A nanobody against an AraC-type arabinose-binding/dimerisation domain

The site on this AraC-type arabinose-binding/dimerisation domain-containing protein from Paenibacillaceae posed a problem of mixed chemistry. Its strands and loops placed valines and an isoleucine among charged side chains and exposed backbone, so a binder had to cover nonpolar patches without leaving buried polar groups unpaired.

Target sequence: MKLFNLESHLHEKDKYMAPLTAFEKTKVVQIQLTAGNGIPDHMANADLLIVVQKGIVVFEVAGERVELTPSQMLYMEPKEQHSLQAVDDVELLLIRVER

Starting nanobody: QVQLQESGGGLEQPGGSLRLSCATSGVDLDDYLMGWYRQAPGKQRELVATFTRTGIIYYADFVEGRFTISRDNAKNTVYLQMNGLRPEDTAVYYCHAVNTGRRGGDLEYYWGQGTQVTVSS

Backbone model:
Amino acid sequence: MKLFNLESHLHEKDKYMAPLTAFEKTKVVQIQLTAGNGIPDHMANADLLIVVQKGIVVFEVAGERVELTPSQMLYMEPKEQHSLQAVDDVELLLIRVER
Amino acid sequence: QVQLQESGGGLEQPGGSLRLSCATSGVDLDDYLMGWYRQAPGKQRELVATFTRTGIIYYADFVEGRFTISRDNAKNTVYLQMNGLRPEDTAVYYCHAVNTGRRGGDLEYYWGQGTQVTVSS
């Protein structure tokens, strides 16, 4: 069993991205952004699940914008191009599953 | 041009209620994420509540069910009903709009001038 305490680093950084854990074909990455900051367009060769712990982020996926809050989860297929911008300080988990 | 104008602030007793209004012009509320922020003296501005373009509502943890955000598209107005007020709710409350319906580019943020809420201790 591994228990992870998810802490905010946004008092120190405007962008924090770090691996949290990995097993089999799965990687979990912790991403935190201060309001207005983001990650530019990119793609991954994996299935992606996004879970927002706190705050609000906008993803742009194939030219369509979606607002993500803690009450929603986003799934993206491999090679879907995407970017994200924090509306408010946001803390999220990226779950990446290789095929 | 996007303009946001808050009203409804004032002085209240603990446990009391206030209703804040944000009159908007130059916006189609279906294209904007709307929200309320607050800033207490000596503190950073913090999110209180959000109403997304698609009607999803998000509250900060400290709200604890006491506040309700709503909007009236016919009146181009966003509201914050604040119940169970506490001294720590004392702050300037700002209406906030973000053009999340527009594709491409950086998000555009708009703020009102703020309305003071004071809850006596």

Every binding outcome here is a prediction drawn from a modelled structure, and neither was measured. Numbering is sequential along each chain and follows no antibody scheme. Each variant carried swaps in the nanobody and was made from, and compared with, the best design so far, called the reference.

L107A shortened a CDR3 leucine that lay against target Val58 and Gln85 and made a backbone hydrogen bond to the latter. The variant ranked far lower. It could not be placed reliably on the target, probably because a methyl group covered too little of this patch.

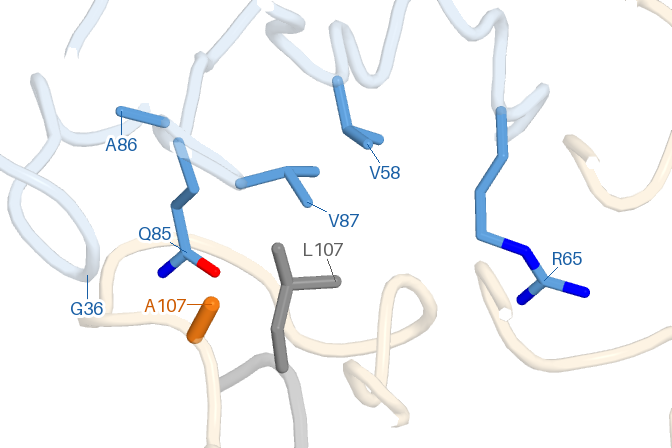
L107A near target Val58, Gln85 and Val87, with the old side chain gray, the new one orange and target residues blue. Here and below, any dashes link polar atoms that lie close in one sampled model; the text follows the consensus of the predictions, so the two can differ.

R53F+Y109I replaced a CDR2 arginine salt-bridged to target Glu67 and a CDR3 tyrosine hydrogen-bonded to the backbone of target Ala86 and Val87. The pair was expected to reduce affinity sharply. No dependable binding mode emerged, and the effects of the two swaps could not be separated.

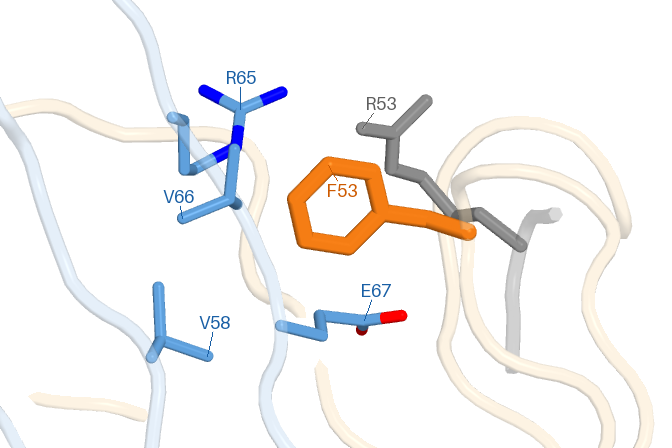
R53F beside target Val58, Arg65, Val66 and Glu67.

T52R put arginine in place of a CDR2 threonine resting on target Glu67. It ranked far below the reference, with no trustworthy placement. Although the charges were complementary, the long side chain may not have fitted the space.

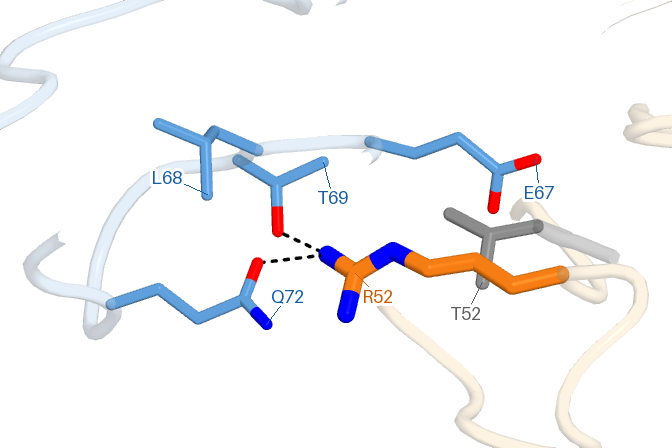
T52R with target Glu67, Leu68, Thr69 and Gln72.

T52S removed only a methyl group from the same threonine at target Glu67. A large drop in affinity was predicted. Serine scarcely reached the glutamate, and hydrogen bonds from binder Tyr37 to target Asp88 and from binder Tyr58 to target Gly55 disappeared. Threonine's branched shape may have helped seat the wider interface.

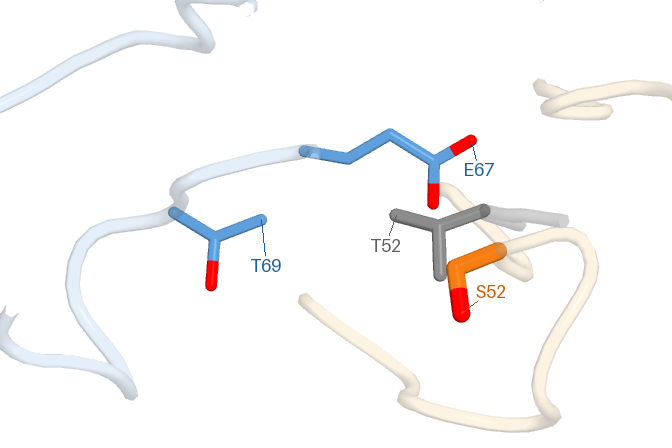
T52S next to target Glu67 and Thr69.

Y58K exchanged a CDR2 tyrosine that covered target Gly55, Ile56, Thr69 and Pro70 and hydrogen-bonded to the Gly55 backbone. This variant ranked lower. Lysine only grazed target Lys54, Gly55 and Pro70, and binder Tyr37 lost its bond to target Asp88, though binder Leu33 gained contact with target Ile56. A flexible cation near another lysine was probably a poor substitute for a broad ring.

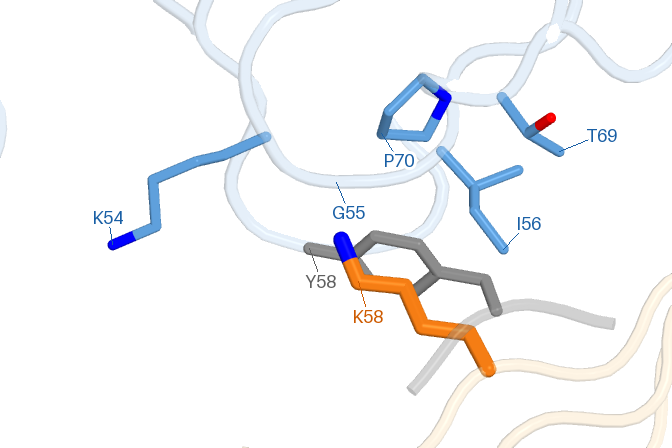
Y58K among target Lys54, Gly55, Ile56, Thr69 and Pro70.

I56L+G105N altered the binder's own Ile56, which touched target Gln72, and a CDR3 glycine whose backbone bonded to target Arg65 and Gln85. Together the swaps were expected to reduce affinity. Leucine kept the Gln72 contact, while asparagine retained only the bond to Arg65. The loop may have needed glycine's flexibility, but neither swap was tried alone.

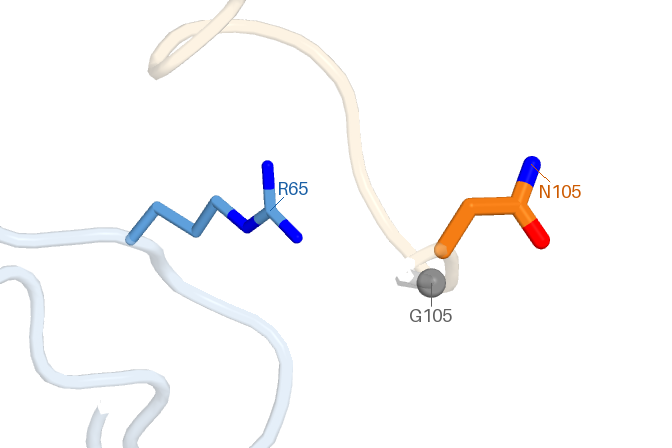
G105N beside target Arg65.

L107N+Y109H changed the leucine on target Val58 and Gln85 along with the tyrosine at target Ala86 and Val87. The combination ranked far lower. Its position on the target was uncertain. A polar amide would plausibly suit the valine patch poorly, though this pair alone could not show which swap was responsible.

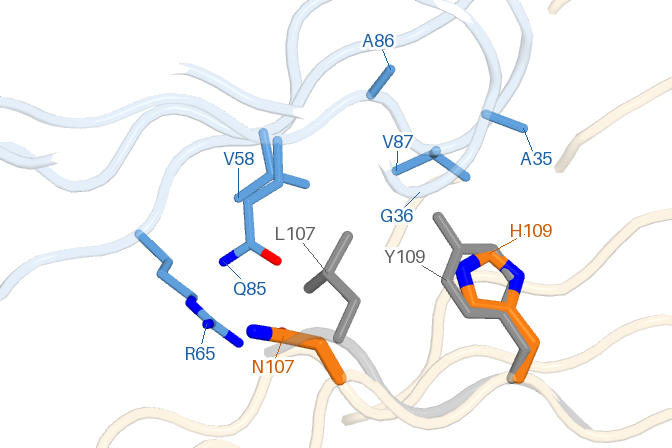
L107N+Y109H laid onto the earlier design's pose, near target Val58, Gln85, Ala86 and Val87.

R102V replaced a CDR3 arginine that bonded to target Arg65 through its backbone. The ranking hardly moved, and the reference was kept. Valine preserved that bond, which needed no particular side chain. Binder Arg103 lost its packing on target Gly63, and binder Gly104 its bonds to target Glu60 and Arg65, at no evident cost.

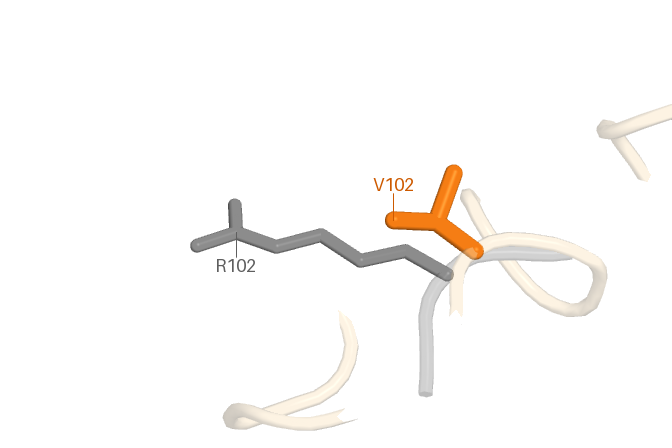
R102V, with no target residue close enough to draw.

R53K+L107Y swapped the arginine paired with target Glu67 and the leucine against target Val58 and Gln85. Predicted affinity fell steeply, and no convincing complex formed. Lysine kept the charge without arginine's hydrogen-bonding geometry, while tyrosine added bulk, so either could have spoiled the fit.

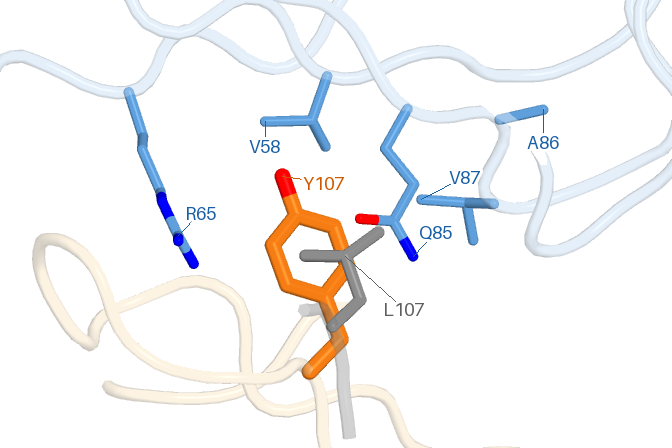
L107Y near target Val58, Arg65, Gln85 and Val87.

T52E introduced an acid where threonine had leaned on target Glu67. It ranked much lower. The glutamate packed there and hydrogen-bonded to target Gln72, but it brought two negative charges together, and binder Tyr37 and Tyr58 lost their hydrogen bonds. Since arginine and serine had also fared badly, repulsion probably compounded a mismatch in shape.

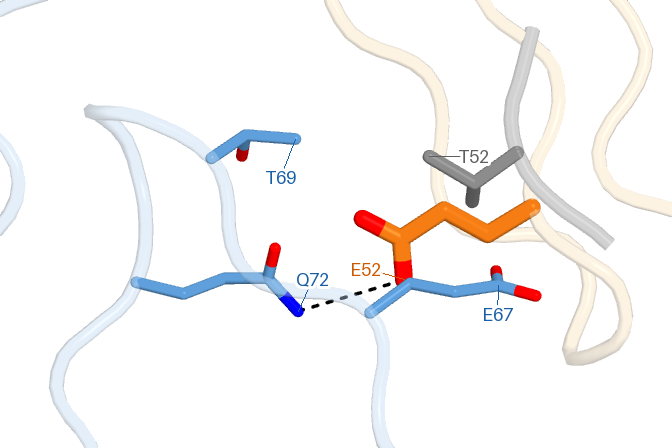
T52E with target Glu67, Thr69 and Gln72.

R102Y put a ring at the position whose backbone bonded to target Arg65. Affinity was expected to stay about the same, and the swap was not kept. The bond persisted, again suggesting that the main chain did the work here.

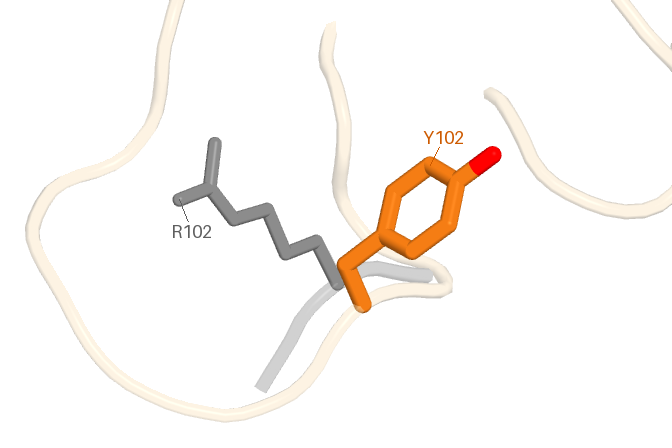
R102Y, with no target residue within drawing distance.

Y58N+L107S placed small polar residues at the tyrosine covering target Gly55, Ile56, Thr69 and Pro70 and the leucine covering target Val58 and Gln85. The variant ranked far lower and had no reliable pose. Stripping two packing surfaces at once was the likely cause.

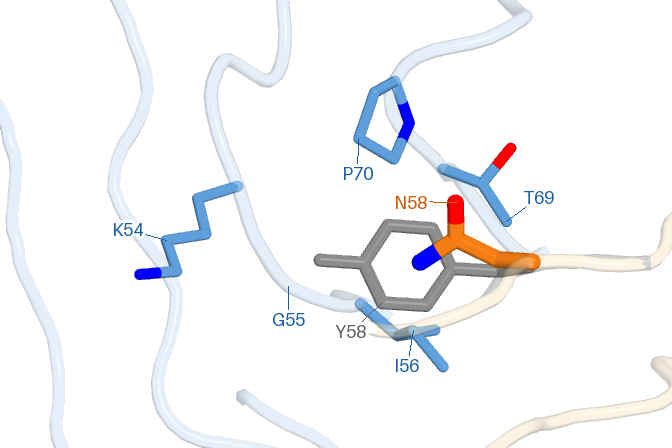
Y58N laid onto the earlier design's pose, near target Gly55, Ile56, Thr69 and Pro70.

T100D changed a CDR3 threonine that touched target Val58 and hydrogen-bonded to target Glu67. The swap was expected to reduce affinity greatly. The binder's placement became uncertain, plausibly because the new carboxylate repelled that glutamate.

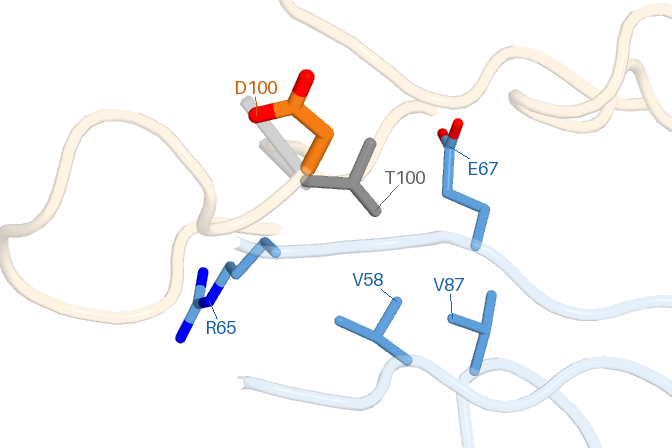
T100D laid onto the earlier design's pose, with target Val58, Arg65, Glu67 and Val87.

T54N altered a CDR2 threonine that only brushed target Glu67. It ranked level with the reference and was not adopted. Asparagine remained just as peripheral, which probably explained the tolerance, although binder Gly105 lost its bond to target Gln85.

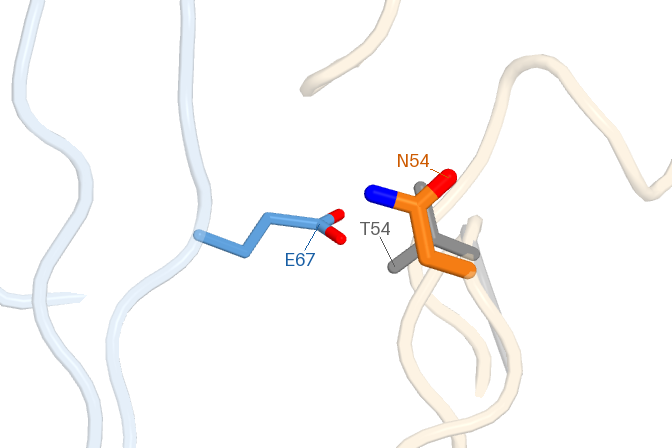
T54N beside target Glu67.

I56A+G101S trimmed the binder isoleucine on target Gln72 and added a side chain to a CDR3 glycine with no lasting target contact. This variant ranked higher and became the reference. Alanine lightly touched target Thr69, Ser71 and Gln72, serine made no steady contact, and binder Thr54 gained a hydrogen bond to target Glu67. Less bulk may have let CDR2 settle, or serine may have steadied CDR3, but neither swap could be credited alone.

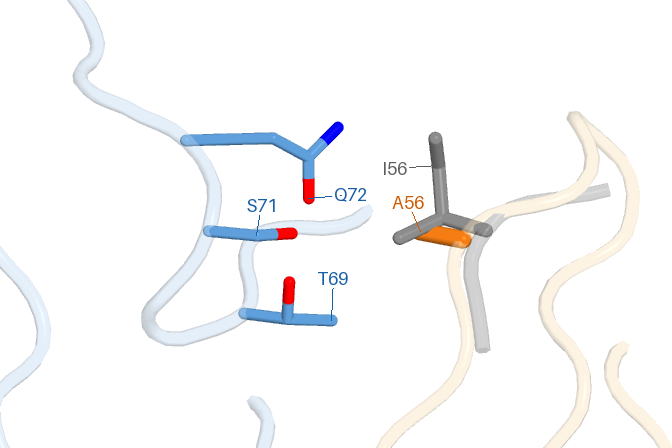
I56A near target Thr69, Ser71 and Gln72.

Y58S+R102A removed the ring lying on target Gly55, Ile56 and Pro70 and shortened the arginine whose backbone bonded to target Arg65. Against the new reference it ranked far lower. Alanine kept the backbone bond, but serine had no steady partner. Binder Tyr37 also lost its packing on target Asp88, and binder Asp61 its salt bridge to target Lys54. Given the earlier tolerance at position 102, the missing ring was the likelier cause.

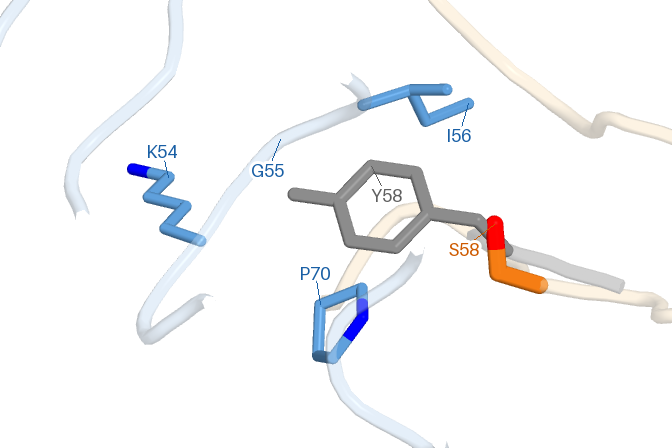
Y58S with target Lys54, Gly55, Ile56 and Pro70.

Y109H, now alone, replaced the tyrosine that lay on target Val87 and bonded to the backbone of target Ala86 and Val87. It was expected to enhance affinity and was carried into the reference. Histidine kept the packing without those hydrogen bonds, and binder Leu107 lost a contact with target Val87, so the contacts did not explain the gain. The result pointed to L107N as the trouble in the earlier pair, although the background had changed.

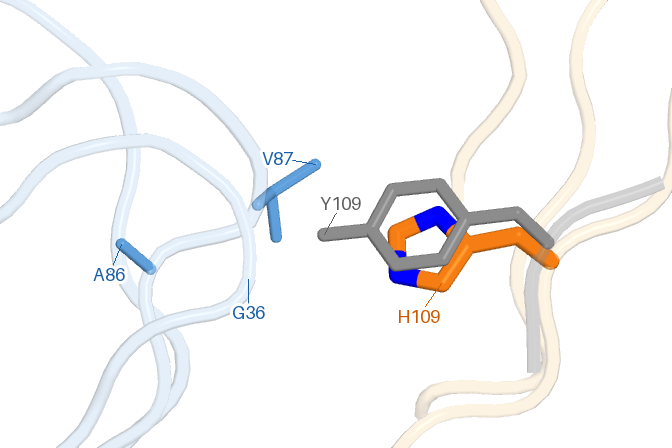
Y109H near target Gly36, Ala86 and Val87.

T100M lengthened the residue that touched and hydrogen-bonded to target Glu67. Predicted affinity was essentially unchanged, and the reference stood. Methionine spread across target Val58, Arg65, Val66 and Glu67. Binder Arg53 regained its salt bridge to target Glu67 and binder Asn99 its backbone bond to target Arg65, while binder Tyr37 left target Asp88 for the Val87 backbone. These gains apparently balanced the lost hydrogen bonds.

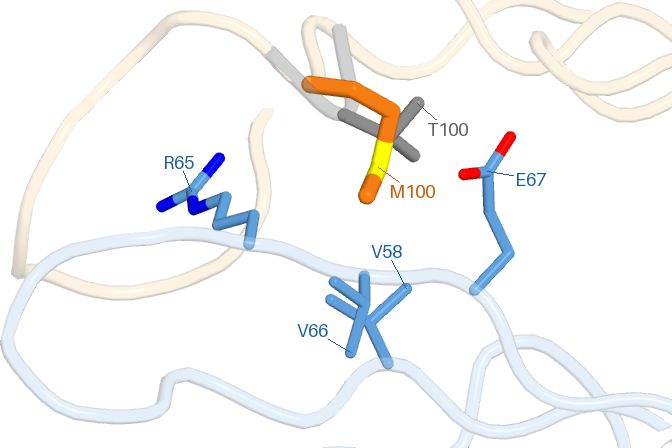
T100M with target Val58, Arg65, Val66 and Glu67.

The best design overall carried I56A+G101S+Y109H. It ranked far higher than the starting nanobody, and its interface was modelled with confidence.

Final sequence: QVQLQESGGGLEQPGGSLRLSCATSGVDLDDYLMGWYRQAPGKQRELVATFTRTGAIYYADFVEGRFTISRDNAKNTVYLQMNGLRPEDTAVYYCHAVNTSRRGGDLEHYWGQGTQVTVSS

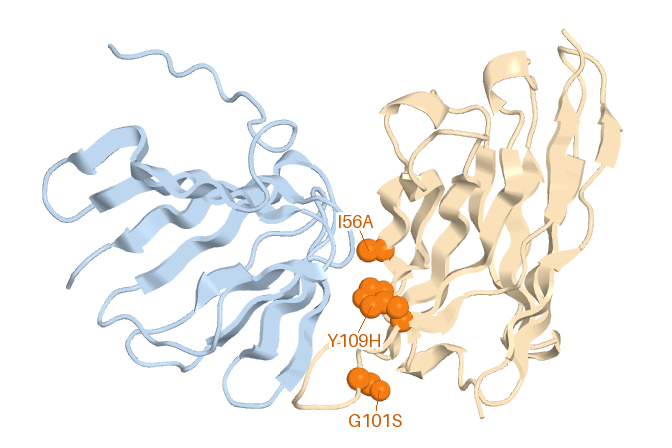
The final complex, with the target pale blue, the binder pale orange and the side chains that differ from the start as orange spheres.

The predictions favored a binder that kept two packing residues, Tyr58 over target Gly55, Ile56 and Pro70, and Leu107 against target Val58 and Gln85. Around target Glu67 they favored threonine at binder position 52 and an uncharged threonine or methionine at 100. Binder Arg53 seemed worth keeping too, though it was changed only in pairs. The CDR3 backbone supplied hydrogen bonds to target Glu60, Arg65 and Gln85, with freedom of side chain at binder position 102 and a possible need for glycine at 105. Histidine was preferred to tyrosine at binder position 109, against target Val87, and binder Ala56 and Ser101 were favored as a pair. The changes to avoid were acids beside target Glu67, a larger or smaller residue at binder position 52, loss of the ring at 58, and replacement of the leucine at 107.